# Mutations in an antibody Fv directed at *Lactococcus* arsenate reductase

The target is arsenate reductase from *Lactococcus*: MIRVYGEDKEKTLQKCVDWMCSHDLPFERVTKKNVNKEIVIDILKLTEGGFDDCVKNGYHAALNNCSFTEALNFIVKNPAILKEPIFFSETKLVVGFQIENLSVFLPRNQRGRGI

The starting Fv, numbered sequentially along each chain, is: VH: QVQLPESGPRLVKPSETLSLTCSVSGESITSDNVYWTWIRQHPGKGLEWIGNIIFDGPPLYSPSLKTRLTISIDTSKNQFYLRLNSATAADTAVYYCARLQVIELDPNSVSFEIDVWGQGTTVTVSS VL: DIVMTQSPLSLPVTPGEPASISCRSSQSLLLSNGYLSLDWYLQKPGQSPQLLIYLASKRFSGVPDRFSGSGSGTYFTLKISRVEAEDVGVYYCMQSYDLPLTFGQGTKVEIK

Predicted structure:
Amino acid sequence: MIRVYGEDKEKTLQKCVDWMCSHDLPFERVTKKNVNKEIVIDILKLTEGGFDDCVKNGYHAALNNCSFTEALNFIVKNPAILKEPIFFSETKLVVGFQIENLSVFLPRNQRGRGI
Amino acid sequence: QVQLPESGPRLVKPSETLSLTCSVSGESITSDNVYWTWIRQHPGKGLEWIGNIIFDGPPLYSPSLKTRLTISIDTSKNQFYLRLNSATAADTAVYYCARLQVIELDPNSVSFEIDVWGQGTTVTVSS
Amino acid sequence: DIVMTQSPLSLPVTPGEPASISCRSSQSLLLSNGYLSLDWYLQKPGQSPQLLIYLASKRFSGVPDRFSGSGSGTYFTLKISRVEAEDVGVYYCMQSYDLPLTFGQGTKVEIK
């Protein structure tokens, strides 16, 4: 199951969602209120660069200067510091609005399909 | 309209604790996207960041001061505090509290800007 | 720590003429999104510092347009197109790219 974190303030997330729907990719929304330690850990496990890959630029120094537990608690209390959008499954992660990157969620024989 | 008056003893003896209070007016200390910040200005040496704290977040400290430094918040008084243990003459400075505003640049980045400064209070460490 | 080096440290000026201050960082202040994490502050005599320029080139609210900033990854310039008497004071650059936040030594601008 793909999970989608982010707000649709400027319709750019809607374009990503429309692409997913047109490719028969089911998903669930994660709201800021629903962000918890388990969700943040699930995202972090999928990153190569840890917090730097999923936390907004500007916060990298702050989070790298505290313990893992402190950083995790801070994100859960302040989920707006996460980059938006984040698309994640059990095995795949996409951060940002680049629709072409969402093809990683397709079955291997369908990857490379455009919008 | 946001004001950040500093208060506390102006003379501190060596080895004692330097303690300062910043009283925040015109804004709640629990405001989102604000780091409440301490900065000092040494005689003839310019500005040095001490550390900051955001409501419900961990404090961030300058590495050079970290072992002696505590920054804390009291939401009921709308105040934040600086405690610097084992004071020496090198801690003589003008101390400012400041508002470090988080500015969202795009969905993936922010900047941190000091947009409000207190008036400053001079603390002298001397016997 | 990122070292910020200002030049000149003292700048006598004549009102009505341009002035230029430089700031160099010991490493790039360029964020991955293209912004430069460099600010300029002015501390007028007897006053607290005040923000002039952020993100290397953006004027803060209420700052006159005679002030402009520019720069690249490690080299930054603050320009005053026509200096006024009220512009005297000490100018500081500051980086917010990494912790600790660090300032330049200051440039004292004063009337000749």
């Amino acid at each position: 199951m793909i999970r989608v974190y982010g707000e649709d303030k400027e319709k750019t997330l809607q374009k990503c969602v429309d692409w997913m729907c047109s490719h028969d990719l089911p998903f669930e929304r994660v709201t800021k209120k629903n962000v918890n330690k388990e969700i943040v850990i699930d995202i972090l496990k999928l990153t190569e660069g840890g917090f730097d890959d999923c936390v907004k630029n500007g916060y990298h120094a702050a989070l790298n200067n505290c313990s893992f537990t402190e950083a995790l608690n801070f994100i859960v209390k302040n989920p707006a510091i996460l980059k938006e959008p984040i698309f994640f499954s059990e095995t795949k992660l996409v951060v940002g609005f680049q629709i072409e990157n969402l093809s990683v969620f397709l079955p291997r024989n369908q990857r490379g399909r455009g919008i | 309209q946001v004001q950040l008056p500093e208060s506390g003893p102006r003379l501190v003896k060596p080895s004692e604790t330097l303690s300062l209070t910043c009283s925040v007016s015109g804004e709640s200390i629990t405001s989102d996207n604000v780091y409440w910040t301490w900065i000092r200005q040494h005689p003839g040496k310019g500005l040095e960041w001490i550390g900051n704290i955001i409501f419900d977040g961990p404090p961030l400290y300058s590495p050079s001061l970290k072992t002696r430094l505590t920054i804390s918040i009291d939401t009921s008084k709308n105040q934040f505090y600086l405690r610097l243990n084992s004071a020496t003459a090198a801690d003589t400075a003008v101390y400012y509290c400041a508002r470090l505003q988080v500015i969202e640049l795009d969905p993936n980045s922010v900047s941190f800007e000091i947009d409000v400064w207190g008036q400053g209070t001079t603390v002298t460490v001397s016997s | 720590d990122i070292v910020m080096t200002q030049s000149p440290l003292s700048l006598p000026v004549t009102p009505g003429e341009p002035a230029s201050i430089s700031c160099r960082s010991s490493q790039s202040l360029l964020l991955s999104n293209g912004y430069l994490s460099l600010d300029w502050y002015l501390q007028k005599p007897g006053q607290s510092p005040q923000l002039l320029i952020y993100l290397a080139s953006k004027r803060f609210s209420g700052v006159p347009d005679r002030f402009s900033g520019s720069g690249s990854g490690t080299y930054f310039t603050l320009k005053i197109s026509r200096v006024e008497a009220e512009d005297v004071g000490v100018y500081y650059c500051m980086q917010s790219y990494d912790l600790p936040l660090t300032f330049g030594q200051g440039t004292k601008v004063e009337i000749k």

All structures and outcomes described here are computational predictions, and none has been measured experimentally.

## 1. VH Pro58Arg + Ser109Trp + Val110Met + Phe112Thr

VH Pro58, in CDR-H2, rests against target Cys66, Glu70 and Phe74. In CDR-H3, Ser109, Val110 and Phe112 cover the target's Asn57–Tyr59 loop, with Val110 forming a backbone hydrogen bond to Asn57. Replacing all four is predicted to be severely damaging. No reliable pose emerges, so the loss cannot be traced to a particular mutation.

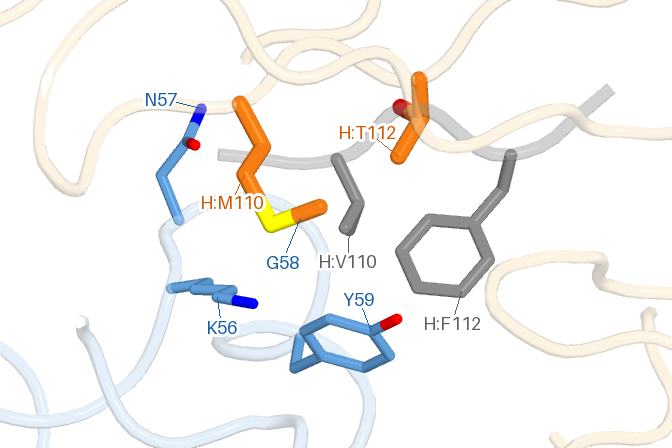
VH Val110Met + Phe112Thr beside target Lys56–Tyr59, with old side chains in gray, new ones in orange and target residues in blue. In every panel, a dashed line is a polar contact in that particular model; only those that persist from model to model count as bonds in the text.

## 2. VH Tyr35Phe + Leu60Lys and VL Asp98Ser + Leu99Phe

VH Tyr35 grazes target Tyr59 and Phe74, and VH Leu60 meets target Ala62. VL Leu99 lies against target Ala61, which VL Asp98 only brushes. This candidate comes out far behind the starting sequence in the prediction. The Fv cannot be placed with confidence, leaving the cause unresolved.

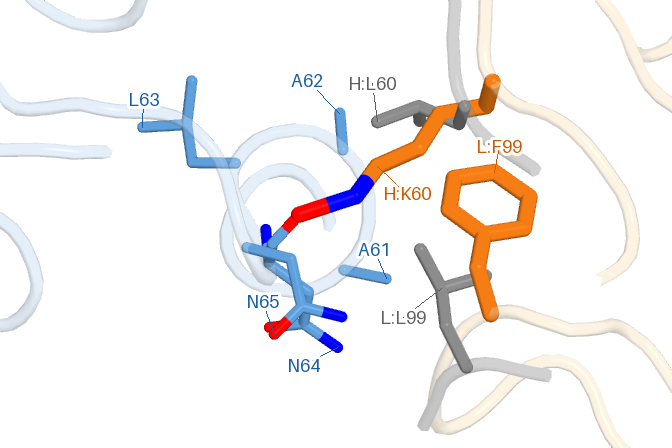
VH Leu60Lys and VL Leu99Phe near target Ala61–Asn65.

## 3. VH Leu60Tyr + Asn108Tyr + Ser109Asn + Phe112Val

VH Leu60 contacts target Ala62, while VH Asn108 touches target Lys83 and bonds to the Asn57 backbone. VH Ser109 and Phe112 line target Asn57–Tyr59. The modelled interaction gets much weaker, again without a dependable pose. Both candidates that shrink VH Phe112 fare badly, but both also change VH Ser109 and other positions.

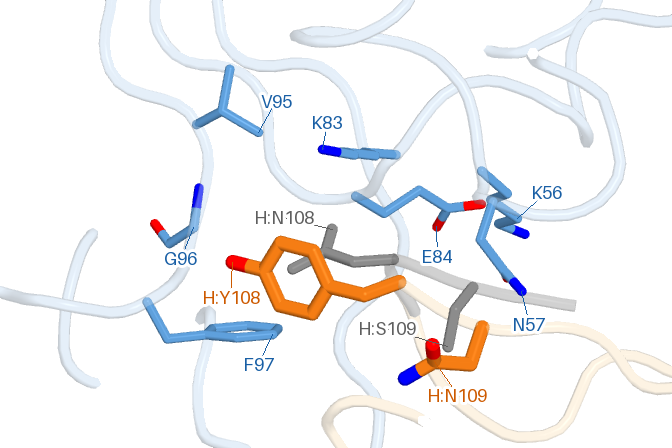
VH Asn108Tyr + Ser109Asn with target Lys56, Asn57, Lys83, Glu84 and Val95–Phe97.

## 4. VL Pro100Leu

VL Pro100, in CDR-L3, has no consistent contact with the target. Leucine is predicted to be advantageous, and this candidate becomes the parent sequence.

The new side chain packs against Ala61 and Ala62 in a target helix, whose small methyl groups plausibly suit a nonpolar partner with more reach than proline. The pose also shifts: VH Val110 and VL Leu31 gain contacts at target Lys56–Asn57, while VH Ile54 and Asp56 loosen from target Phe74 and Lys77, and VH Asn108 loses its backbone bond. The gain may therefore involve more than local packing.

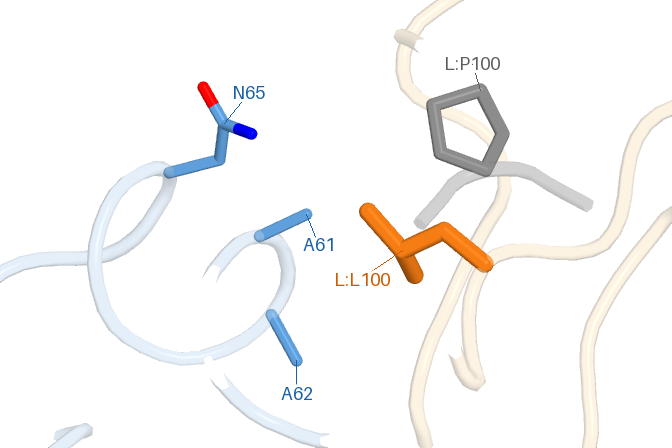
VL Pro100Leu near target Ala61, Ala62 and Asn65, with the old binder laid onto the new pose.

## 5. VL Asp98Phe + Leu100Ile

VL Asp98 now touches target Ala61 and hydrogen-bonds to its backbone, while VL Leu100 covers Ala61 and Ala62. The pair is predicted to be tolerated, without gain, and is not retained. Isoleucine keeps the alanine contacts. Phenylalanine lies against target Gly58 and Ala61, perhaps offsetting the lost hydrogen bond through added packing.

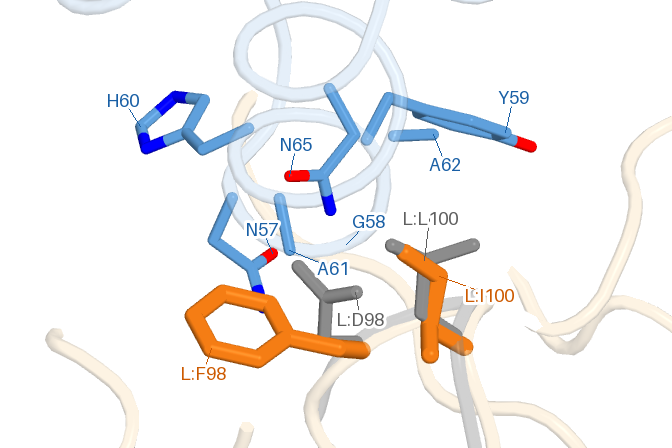
VL Asp98Phe + Leu100Ile alongside target Asn57–Ala62 and Asn65.

## 6. VH Ile54Arg

In the parent sequence, CDR-H2 Ile54 only skims target Asn78. Arginine leaves the modelled interaction about as strong, so isoleucine stays. A hydrogen bond to Asn78 does form, but it may merely repay the cost of ordering and desolvating a long, charged side chain.

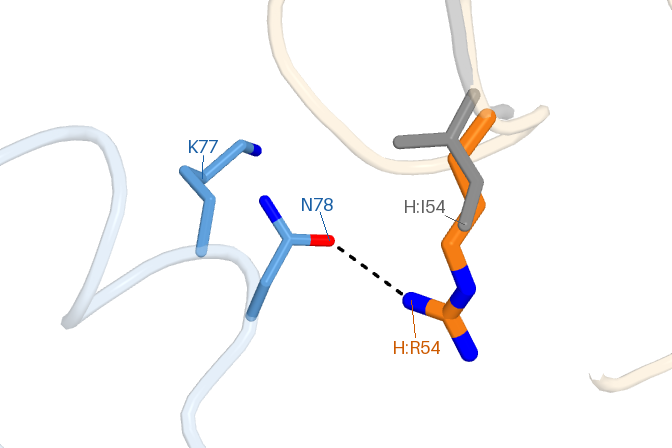
VH Ile54Arg beside target Lys77 and Asn78.

## 7. VH Pro107Glu and VL Leu31Val

VH Pro107, in CDR-H3, contacts target Glu84 and Phe97 and shares a backbone hydrogen bond with Glu84. VL Leu31, in CDR-L1, meets target Asn57. The candidate comes out level in the prediction and is set aside. Glutamate keeps only the Phe97 contact, and valine scarcely reaches Asn57. New packing between VH Tyr35 and target Phe74 may compensate.

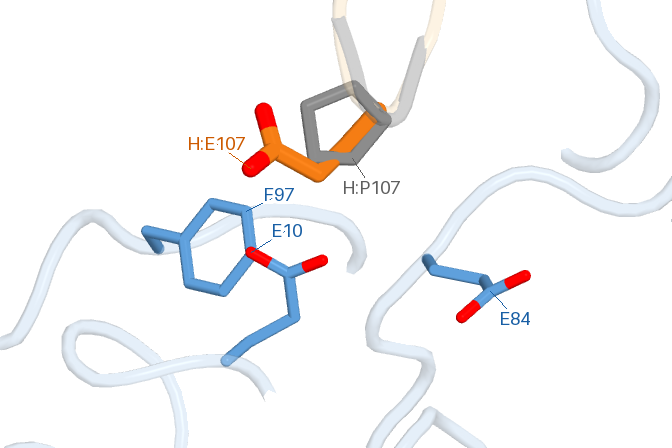
VH Pro107Glu with target Glu10, Glu84 and Phe97.

## 8. VH Pro107Ser

The same proline, against target Glu84 and Phe97, is now replaced alone. Serine is predicted to be tolerated, and the parent sequence is unchanged. The backbone bond and packing with Glu84 survive, while the Phe97 contact goes. Together with the glutamate variant, this suggests that the proline ring is dispensable.

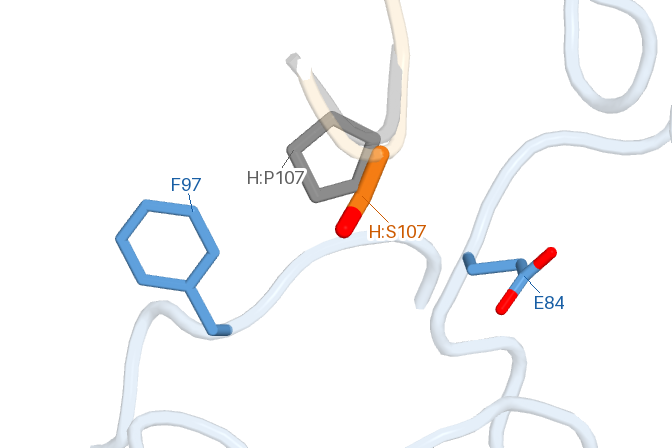
VH Pro107Ser next to target Glu84 and Phe97.

## 9. VH Gly57Val + Pro107Ser + Asn108Gln and VL Leu31His

VH Gly57, in CDR-H2, hardly reaches target Asn78. VH Pro107 contacts target Glu84 and Phe97, VH Asn108 target Lys83, and VL Leu31 target Asn57. The modelled interaction gets stronger, and all four mutations pass into the parent sequence.

Valine fits against target Phe74, Lys77 and Asn78, at the end of a helix. Nearby, VH Tyr35 engages Phe74 and Asn78, and VH Asp56 forms a salt bridge with Lys77. VH Ser107 and Gln108 add hydrogen bonds to the target Glu84 backbone, and Gln108 restores the backbone bond to target Asn57. VL His31 makes no lasting contact. Filling the space beside glycine and satisfying backbone polar groups are both plausible benefits, but neither is isolated, and serine alone brings no gain.

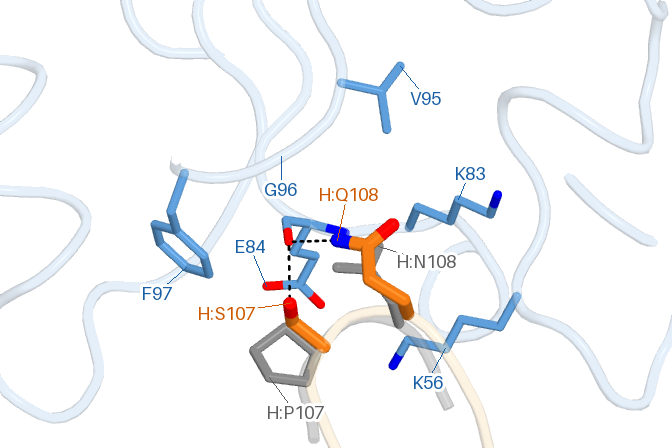
VH Pro107Ser + Asn108Gln among target Lys56, Lys83, Glu84 and Val95–Phe97.

## 10. VH Ser109Ala + Glu113Tyr

Within CDR-H3, Ser109 leans on target Asn57, whereas Glu113 has no stable target contact. The pair comes out ahead in the prediction and is carried forward.

Local contacts do not explain this: alanine only grazes target Lys56 and Asn57, and tyrosine finds no steady partner on the target. Elsewhere, VL Asp98 gains hydrogen bonds to the backbone of target His60 and Ala62, as VH Leu60 leaves Ala62. The effect may be indirect.

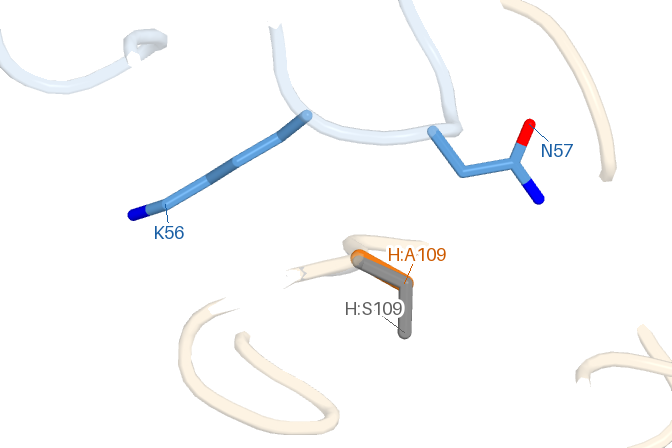
VH Ser109Ala beside target Lys56 and Asn57.

## 11. VH Asp56Ser and VL Asp98Ile

VH Asp56 pairs with target Lys77, and VL Asp98 hydrogen-bonds to the backbone of target His60, Ala61 and Ala62. Removing both carboxylates is predicted to be strongly damaging, and the parent sequence stands.

Serine barely reaches the lysine, and isoleucine retains only packing on Ala61. VH Val110 also loses its backbone bond to target Asn57. The missing polar interactions probably account for the decline, although their shares cannot be separated.

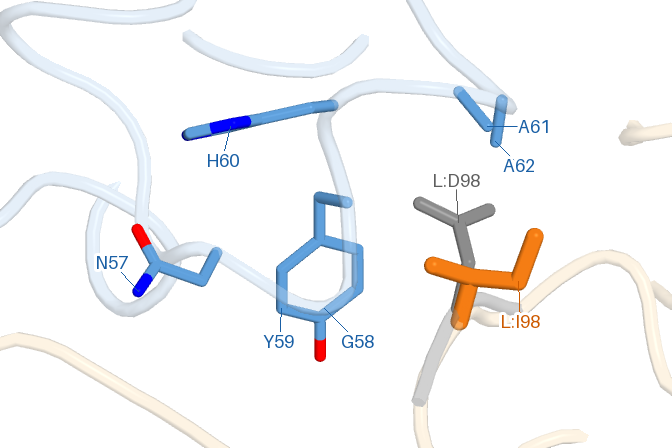
VL Asp98Ile alongside target Asn57–Ala62.

## 12. VH Tyr35Lys

VH Tyr35, in CDR-H1, contacts target Tyr59 and Phe74 and hydrogen-bonds to Asn78. With lysine the modelled interaction gets weaker, so tyrosine is kept. Only the Tyr59 contact remains, suggesting that a flexible, charged chain cannot replace a broad ring and hydroxyl beside this aromatic patch.

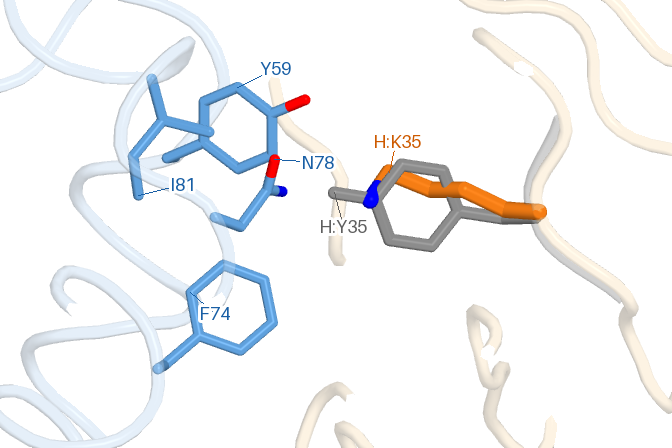
VH Tyr35Lys with target Tyr59, Phe74, Asn78 and Ile81.

## 13. VH Asp56Gly and VL Asp98Asn

These mutations replace the VH aspartate paired with target Lys77 and the VL aspartate bonded to target His60–Ala62. The candidate falls behind in the prediction and is not adopted.

Glycine forfeits the salt bridge, and VH Pro58 slips off target Phe74. Asparagine touches Ala61 but, despite its similar shape, makes none of the backbone bonds. Target His60–Ala62 begins a helix, where exposed amide groups may favor a negative charge, though the accompanying VH mutation prevents a firm conclusion.

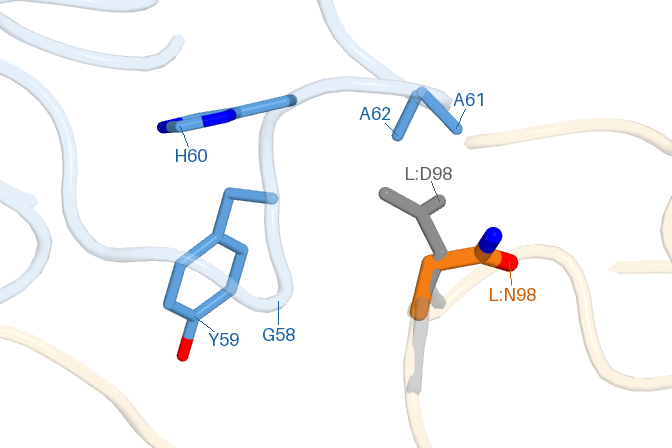
VL Asp98Asn near target Gly58–Ala62.

## 14. VL Tyr97Trp

VL Tyr97, in CDR-L3, lightly brushes target Asn57 and Gly58. Tryptophan makes little difference to the prediction and is not carried forward. The larger ring only skims Gly58 and apparently adds little buried surface, although VH Ala109 settles against target Asn57.

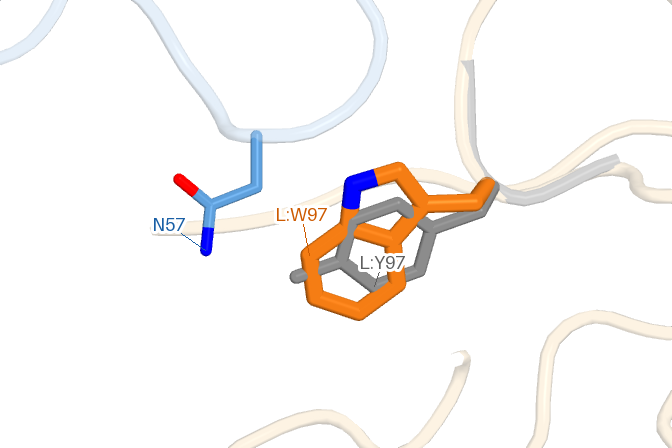
VL Tyr97Trp beside target Asn57.

## The resulting design and the target's preferences

Candidate 10 is the best overall and comes out far ahead of the start in the prediction, with a confidently modelled interface. It carries VH Gly57Val + Pro107Ser + Asn108Gln + Ser109Ala + Glu113Tyr and VL Leu31His + Pro100Leu.

Its sequence is: VH: QVQLPESGPRLVKPSETLSLTCSVSGESITSDNVYWTWIRQHPGKGLEWIGNIIFDVPPLYSPSLKTRLTISIDTSKNQFYLRLNSATAADTAVYYCARLQVIELDSQAVSFYIDVWGQGTTVTVSS VL: DIVMTQSPLSLPVTPGEPASISCRSSQSLLHSNGYLSLDWYLQKPGQSPQLLIYLASKRFSGVPDRFSGSGSGTYFTLKISRVEAEDVGVYYCMQSYDLLLTFGQGTKVEIK

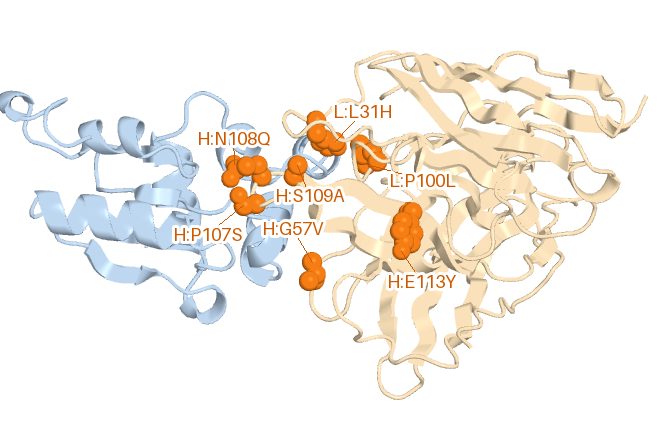
The final complex, with the target in pale blue, the binder in pale orange and side chains that differ from the start as orange spheres.

At the target's His60–Ala62 helix, the predictions favor a branched aliphatic residue at VL 100: leucine gives the only gain isolated to one mutation, and isoleucine appears comparable. They also favor keeping VL Asp98 at this helix and VH Asp56 opposite target Lys77. Losing both is predicted to be damaging, although phenylalanine at VL 98 is tolerated in an earlier parent sequence where the aspartate bonds less extensively.

Around target Phe74 and Asn78, the favored design uses aromatic VH Tyr35 and nonpolar VH Val57, Pro58 and Leu60. In CDR-H3, acidic Glu104 pairs with target Lys56, neutral polar Ser107 and Gln108 bond to the target Glu84 backbone, and hydrophobic Val110 and Phe112 cover target Asn57–Tyr59, joined by VL Leu99. Most of these roles are inferred from modelled contacts or grouped mutations.

The predictions offer little reward for enlarging the peripheral residues VH Ile54 and VL Tyr97. They argue against lysine at VH 35, against removing both aspartates, and against sweeping changes that shrink VH Phe112 while enlarging its CDR-H3 neighbors.